# Mutating a minibinder against nucleoside 2-deoxyribosyltransferase

The starting design was a 67-residue, three-helix minibinder that lay against nucleoside 2-deoxyribosyltransferase from Limosilactobacillus, mainly through its first and third helices. All structures and binding effects described here came from computational prediction, not from laboratory measurement.

Target sequence: METTVTFAGKQYVDVTANETIAPVRAYIQCSWFSPEEIKFMEEWLTALGKNPTVSLKYSHQFNDINVNEHPEVMDDLTWQQNTYQMDMHAMYGNDMGIGFFMPSKPDVGQAYEQGVLYALHKPNVVVVPDDEMTIPLNLMVGCGNTQIIKMSEVAEFDFHDVVFKPYQGKVF

Starting binder: SEARTRAIYLQTLDELAEVVEANGGGLSAREVQAVKDRVFGEHFATIRERRAVTRNVDRILRLAAAQ

Computed backbone of the complex, before any changes:
Amino acid sequence: METTVTFAGKQYVDVTANETIAPVRAYIQCSWFSPEEIKFMEEWLTALGKNPTVSLKYSHQFNDINVNEHPEVMDDLTWQQNTYQMDMHAMYGNDMGIGFFMPSKPDVGQAYEQGVLYALHKPNVVVVPDDEMTIPLNLMVGCGNTQIIKMSEVAEFDFHDVVFKPYQGKVF
Amino acid sequence: SEARTRAIYLQTLDELAEVVEANGGGLSAREVQAVKDRVFGEHFATIRERRAVTRNVDRILRLAAAQ
């Protein structure tokens, strides 16, 4: 169907472009400070690996230094500053965010990143363990996302189509 | 949906045209991105919608620049 559109006082033929099918580039927010968080991470890595709608190529901000093998970098101010900037750059460069958030072990870093993504006007999905869906969320985390889904939904979720669904659970 | 995508697209073009008028002509890449981000955020646009709008907006901007 051929239509016209007006821009700055002139008319143009408005040919509808085909939809892109490329995976969504996602910035991952997560934590790995406890055995429970590591187990959750193993689950969501597996689920995302099965999901063809999302790419994590630009999400792993620490690929060049393994902190578990070189914990001394956590005391290096230059490393700290560079890592923060790399994480900020990754948030600017990705299409959206996905935060793997355990309400029972709330991570301040994830909440910070959620706020950045919101200010950038990017969608952000908060993924919660299925058995933690009823644990109250801090108001900023609960309201500062586009949609909250269960971990069990991740593998089949189409990240191209994240619609706004307001959190209706309890806050604190 | 196709209707939501078109609404976002037309609003984006209208707001970009306002920027062109305010500048007395011309439009920077930063200004384009700022308008898109705000319009997309206002609509809670999905990634599918944002990509479609971006392609169509970029095409119109290229056509306008060729004149």
């Amino acid at each position: 169907m051929e239509t016209t559109v007006t821009f700055a006082g002139k008319q143009y033929v408005d040919v509808t472009a085909n939809e892109t099918i490329a995976p969504v580039r996602a910035y991952i927010q997560c934590s790995w400070f406890s055995p429970e968080e590591i187990k959750f991470m193993e689950e969501w890595l597996t689920a995302l690996g099965k999901n063809p709608t999302v790419s994590l190529k630009y999400s792993h901000q620490f690929n060049d230094i393994n902190v578990n093998e070189h914990p001394e970098v956590m005391d290096d101010l230059t490393w700290q500053q560079n890592t923060y900037q790399m994480d900020m750059h990754a948030m600017y460069g990705n299409d959206m965010g996905i935060g793997f958030f355990m309400p029972s072990k709330p991570d301040v870093g994830q909440a910070y990143e959620q706020g950045v993504l919101y200010a950038l006007h990017k969608p952000n999905v908060v993924v919660v363990p299925d058995d933690e869906m009823t644990i109250p969320l801090n108001l900023m985390v609960g309201c500062g996302n586009t949609q909250i889904i269960k971990m069990s939904e991740v593998a089949e979720f189409d990240f191209h189509d994240v619609v706004f669904k307001p959190y209706q659970g309890k806050v604190f | 949906s196709e209707a939501r995508t078109r609404a976002i697209y037309l609003q984006t073009l209208d707001e970009l045209a306002e920027v062109v008028e305010a500048n007395g002509g011309g439009l920077s890449a930063r200004e384009v991105q700022a308008v898109k981000d705000r319009v997309f955020g206002e609509h809670f646009a999905t990634i599918r919608e944002r990509r479609a709008v971006t392609r169509n907006v970029d095409r119109i901007l290229r056509l306008a620049a060729a004149q």

Binder L13, L16, A17, I60, L61 and A64 covered a hydrophobic patch formed by target strand residues V5, F7 and Y12. At the start of helix 3, binder I47 nestled among target V24, M96 and P123, while nearby arginines met acidic side chains and exposed backbone. Mutations always refer to the binder.

## 1. G41E, R48A and I60V

G41 grazed target H121, R48 formed salt bridges with target E19, D158 and D161, and I60 rested on the hydrophobic patch. Predicted affinity fell sharply, and the binder could not be placed reliably. Losing the arginine's charge pairs was a plausible cause, although the other mutations may have contributed.

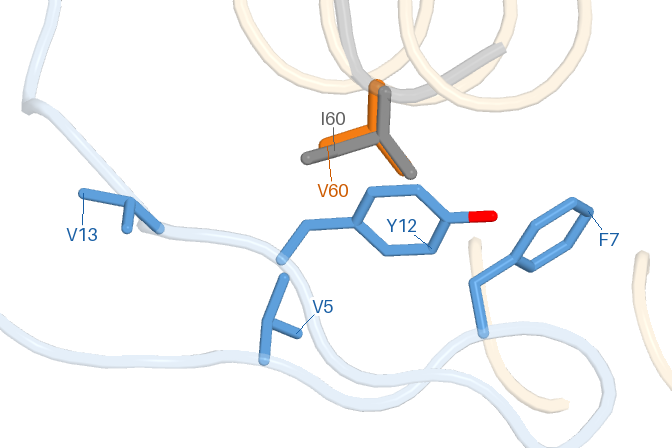
I60V overlaid on the earlier pose near target V5, F7 and Y12, with the old side chain gray, the new one orange and target residues blue. The close-ups each come from a single predicted structure, whose polar contacts are dashed; the text goes by what most predictions agree on, which may be fewer bonds.

## 2. L27Y, D37E and R48Q

Loop residue L27 brushed target F7, D37 in helix 2 leaned on target H121, and R48 faced the acidic cluster. This design came out far behind the start in the prediction, with no dependable binding mode. Glutamine is polar but uncharged, again suggesting that the cluster needed a positive partner.

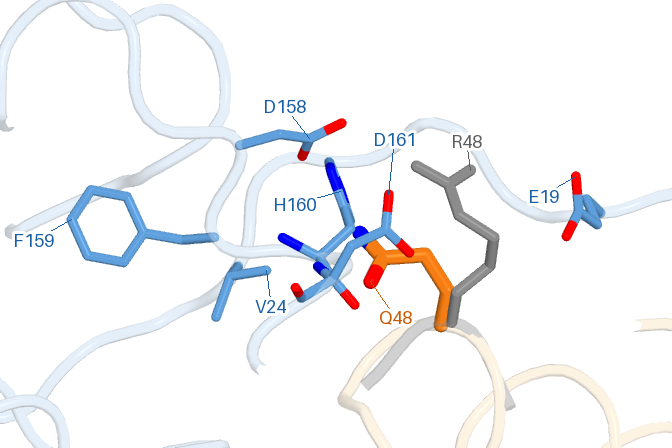
R48Q overlaid on the earlier pose, beside target E19, D158, H160 and D161.

## 3. L27E, F44E and R55Y

L27 lay near target F7, loop residue F44 contacted target F164, and R55 hydrogen-bonded to the backbone of target N18. The modelled interface deteriorated. Y55 settled against target A17 without that bond, while both glutamates stayed beside the target phenylalanines, where negative charge was probably a poor match.

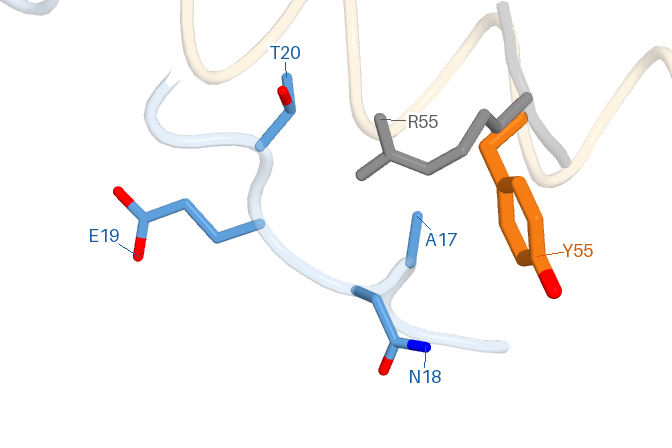
R55Y beside target A17, N18, E19 and T20.

## 4. R6V and D37E

R6 in helix 1 made a salt bridge with target D14, and D37 touched target H121. The pair underperformed in silico. E37 kept the histidine contact, but V6 found no lasting partner. Removing positive charge near target D14 may have been the cost.

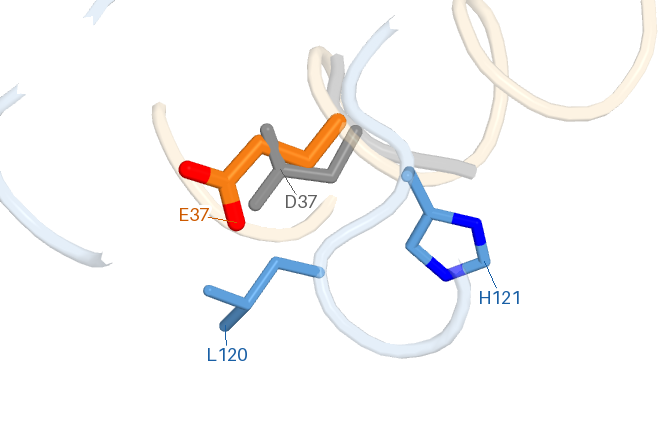
D37E beside target L120 and H121.

## 5. L13V, A45L and Q67M

L13 covered target V5 and F7, A45 skimmed target P123, and terminal Q67 hydrogen-bonded to target K10. The combination was predicted to be very harmful, leaving no trustworthy pose. Valine has less reach than leucine and suits helices less well, so it may have loosened the packing, though its effect was not isolated.

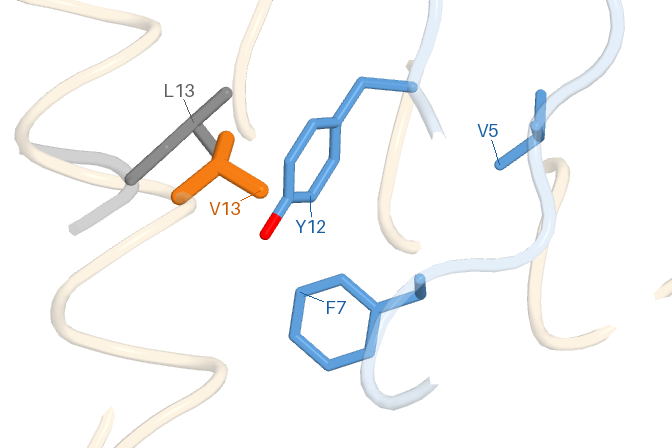
L13V near target V5, F7 and Y12.

## 6. R55I and R59T

These helix 3 arginines bonded to the target backbone, R55 at N18 and R59 at V15, and R59 also paired with target D14. Predicted affinity fell steeply, and the binder's position became uncertain. The short, uncharged replacements probably could not reach the same polar partners.

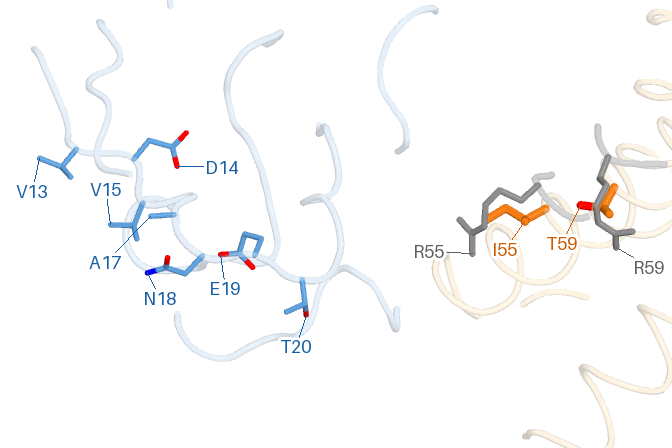
R55I and R59T near target D14, V15, A17 and N18.

## 7. R6K and L10I

In helix 1, R6 paired with target D14 and L10 just reached target V5. Predicted affinity held about level, so the start remained the current lead. I10 packed against target V5, while K6 only grazed target D14. The salt bridge itself seemed dispensable, at least with positive charge retained.

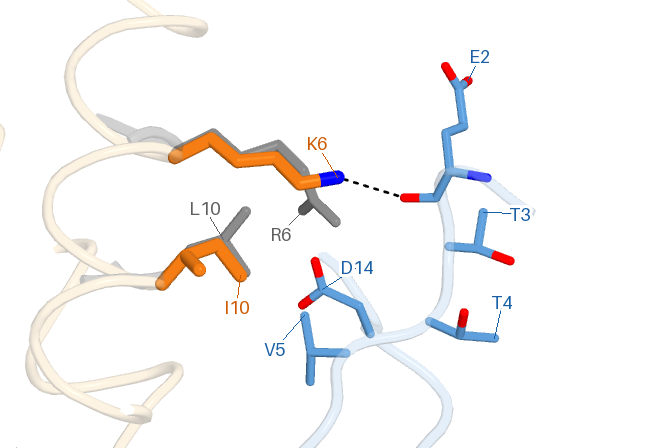
R6K and L10I near target T3, V5 and D14.

## 8. L10I and L27A

Both leucines lay at the margin, L10 by target V5 and L27 by target F7. The mutations were predicted to be harmless but offered no gain and were not kept. Neither new residue held a steady contact, and although helix 1 exchanged some partners, both positions appeared peripheral.

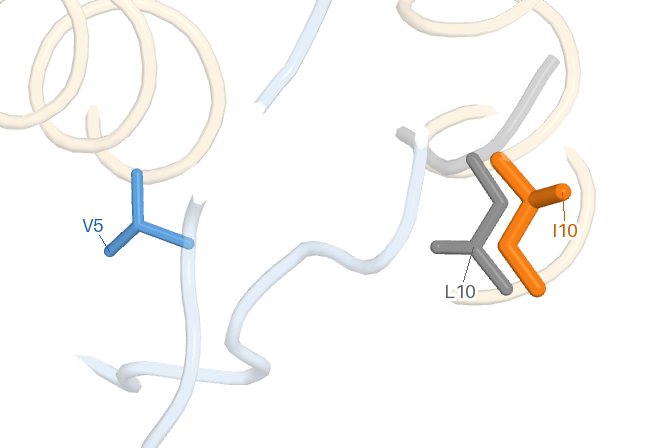
L10I beside target V5.

## 9. Y9R and T12V

Y9 lay against target D14 and hydrogen-bonded to it, whereas T12 had no regular partner. The design outperformed the start in silico and became the current lead.

R9 merely brushed target V13, and V12 made no steady contact. Elsewhere, binder D14 and the backbone of binder L13 gained hydrogen bonds to target Y12, while R6 lost its salt bridge. Helix 1 may have settled more favorably, but the new side chains' own contacts did not explain the gain.

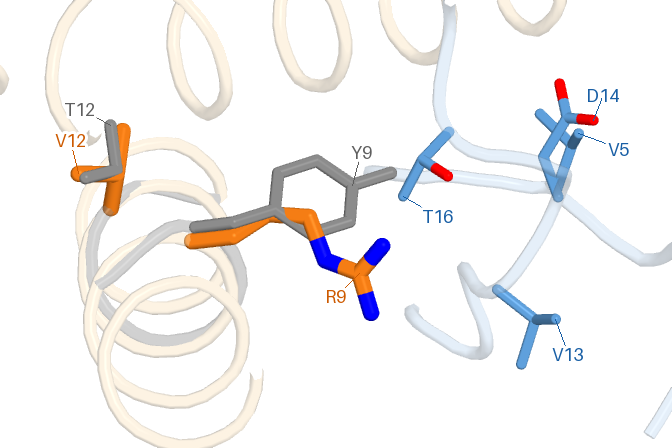
Y9R and T12V near target V5, V13, D14 and T16.

## 10. V20A and E21I

Late in helix 1, V20 contacted target F7 and A8, while E21 had no consistent partner. The design roughly tied with the current lead in the prediction and was set aside. A20 touched the same residues more lightly and I21 grazed target A8, suggesting that this edge contributed little.

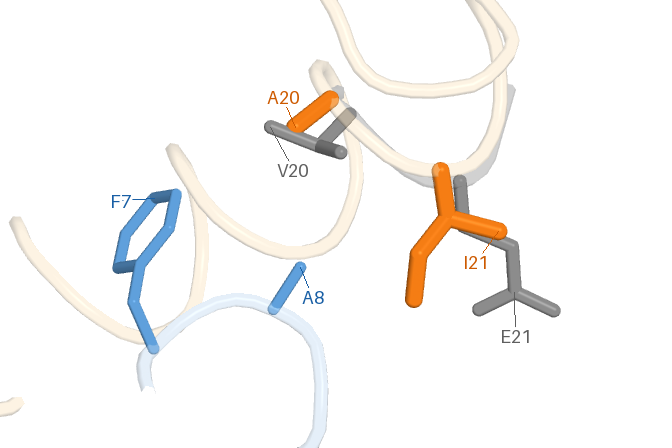
V20A and E21I beside target F7 and A8.

## 11. F44Y and N56T

F44 rested on target F164, and N56 in helix 3 on target T16. The modelled interface improved, and both mutations were carried forward. Y44 preserved the aromatic contact, while T56 only skimmed target V15. These contacts offered no clear explanation, and neither mutation could be credited alone.

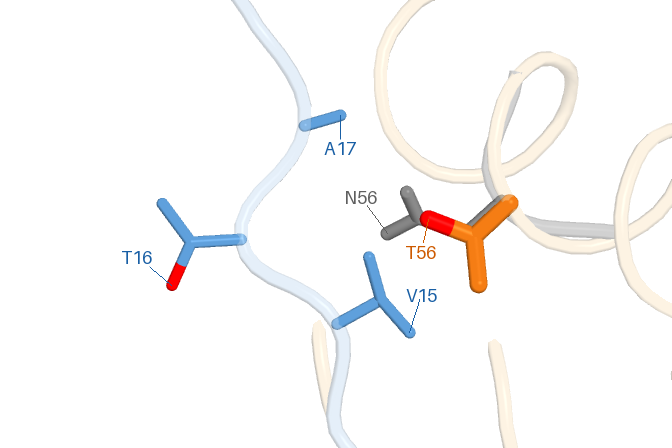
N56T near target V15, T16 and A17.

## 12. R38K and R48N

R38 in helix 2 lightly touched target H121. R48 bridged to target D158 and D161 and shared a backbone hydrogen bond with target H160. The design underperformed the current lead by a wide margin in silico, yielding no reliable pose. Like alanine and glutamine, asparagine lacks the positive charge that this site appeared to need.

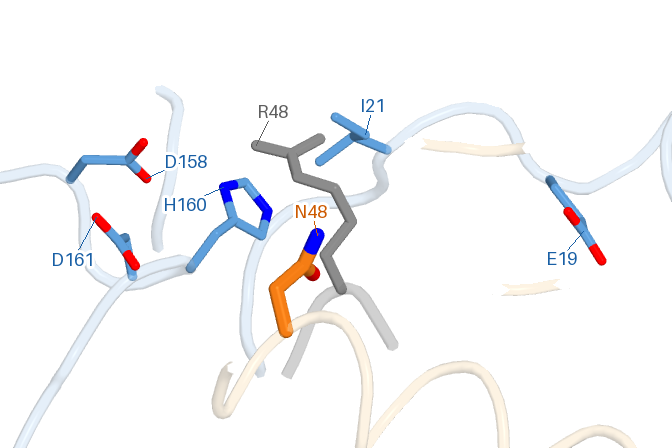
R48N beside target E19, D158, H160 and D161.

## 13. R9F and I60F

In the current lead, R9 now formed a salt bridge with target D14, and I60 lay on target Y12 and V13. Predicted affinity fell. F9 lost the bridge, and F60 contacted target V5 and Y12. Helix 1 also lost polar links to target K10 and Y12, perhaps because the larger ring at position 60 crowded the patch.

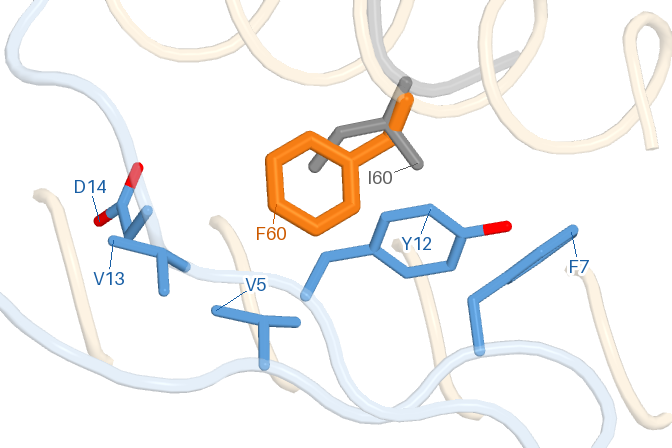
I60F among target V5, F7, Y12 and V13.

## 14. R9E and L13I

R9 paired with target D14, while L13 covered target F7 and Y12 and bonded to the latter through its backbone. This design came out behind in the prediction. I13 kept the packing but lost the bond. E9 had no steady contact, plausibly because target D14 repelled it.

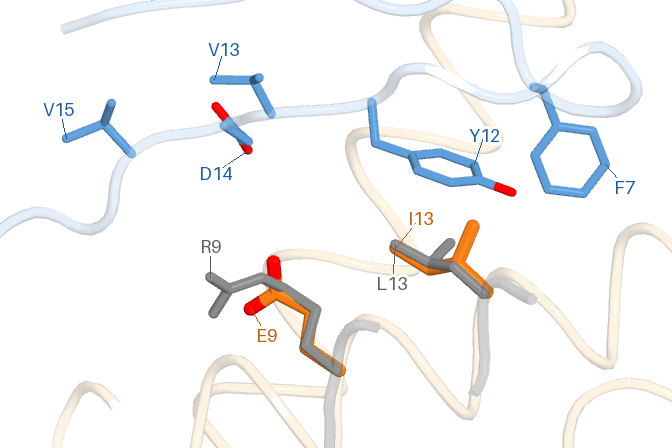
R9E and L13I near target F7, Y12 and D14.

## 15. R51E, L61Y and L63R

R51 paired with target D95 and bonded to the backbone of target A22 and P23. L61 touched target F7, and L63 target V5. Together the mutations were predicted to be harmful. E51 put negative charge beside target D95, Y61 lost steady contact, and R63 only brushed target V5 and T6. Repulsion and reduced packing probably both contributed.

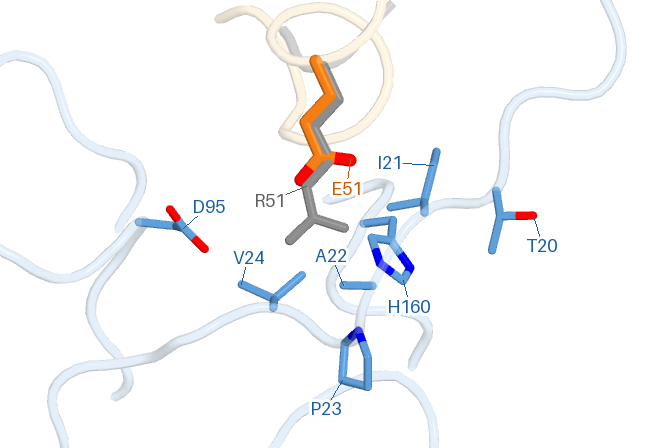
R51E beside target A22, P23 and D95.

## 16. D14Y, A29D and L63K

Binder D14 paired with target K10 and hydrogen-bonded to target Y12, A29 in helix 2 had no steady partner, and L63 touched target V5. Predicted affinity rose, making this the current lead.

K63 lay along target Y12 and bonded to the backbone of target V13, as suits lysine's nonpolar stem and charged tip. Y14 and D29 made no lasting contacts, but binder L13 regained target V5 and binder A17 met target F7 and A8. Either the lysine or this repacking could have helped.

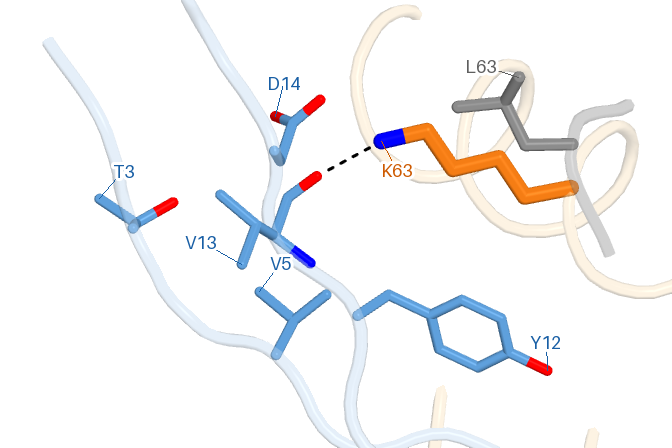
L63K near target V5, Y12 and V13.

## What the predictions favor

Design 16 was the best overall, far ahead of the start in the prediction and with a confidently modelled interface. It carried Y9R, T12V, D14Y, A29D, F44Y, N56T and L63K.

Final binder: SEARTRAIRLQVLYELAEVVEANGGGLSDREVQAVKDRVFGEHYATIRERRAVTRTVDRILRKAAAQ

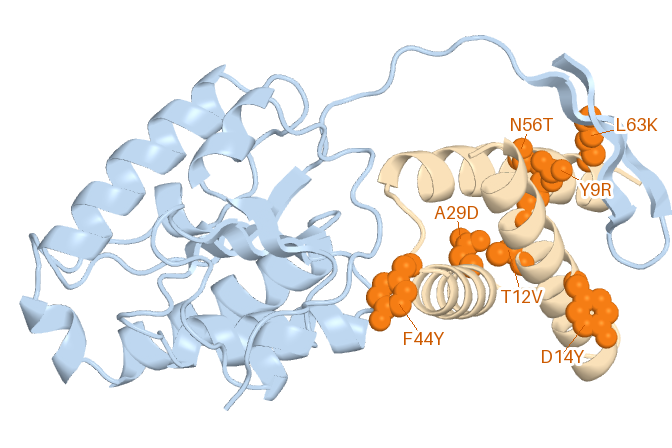
The final complex, with the target pale blue, the binder pale orange and side chains that differ from the start as orange spheres.

Because mutations always came in groups, preferences at single positions are inferences. The predictions favor arginines along binder helix 3: R48 for target D158 and D161, R51 for target D95 and nearby backbone, R55 for target E19, and R59 for target D14. Binder I47, never varied, supplied hydrophobic packing beside them.

Over target V5, F7 and Y12, they favor aliphatic side chains, as in binder L13, A17, I60, L61 and A64. The best design also had an aromatic ring at position 44 against target F164, arginine at 9 and lysine at 63.

The predictions argue against neutralizing or reversing the helix 3 arginines, especially R48, placing acids beside the target's acidic or aromatic residues, and reshaping the side chains at binder positions 13 and 60.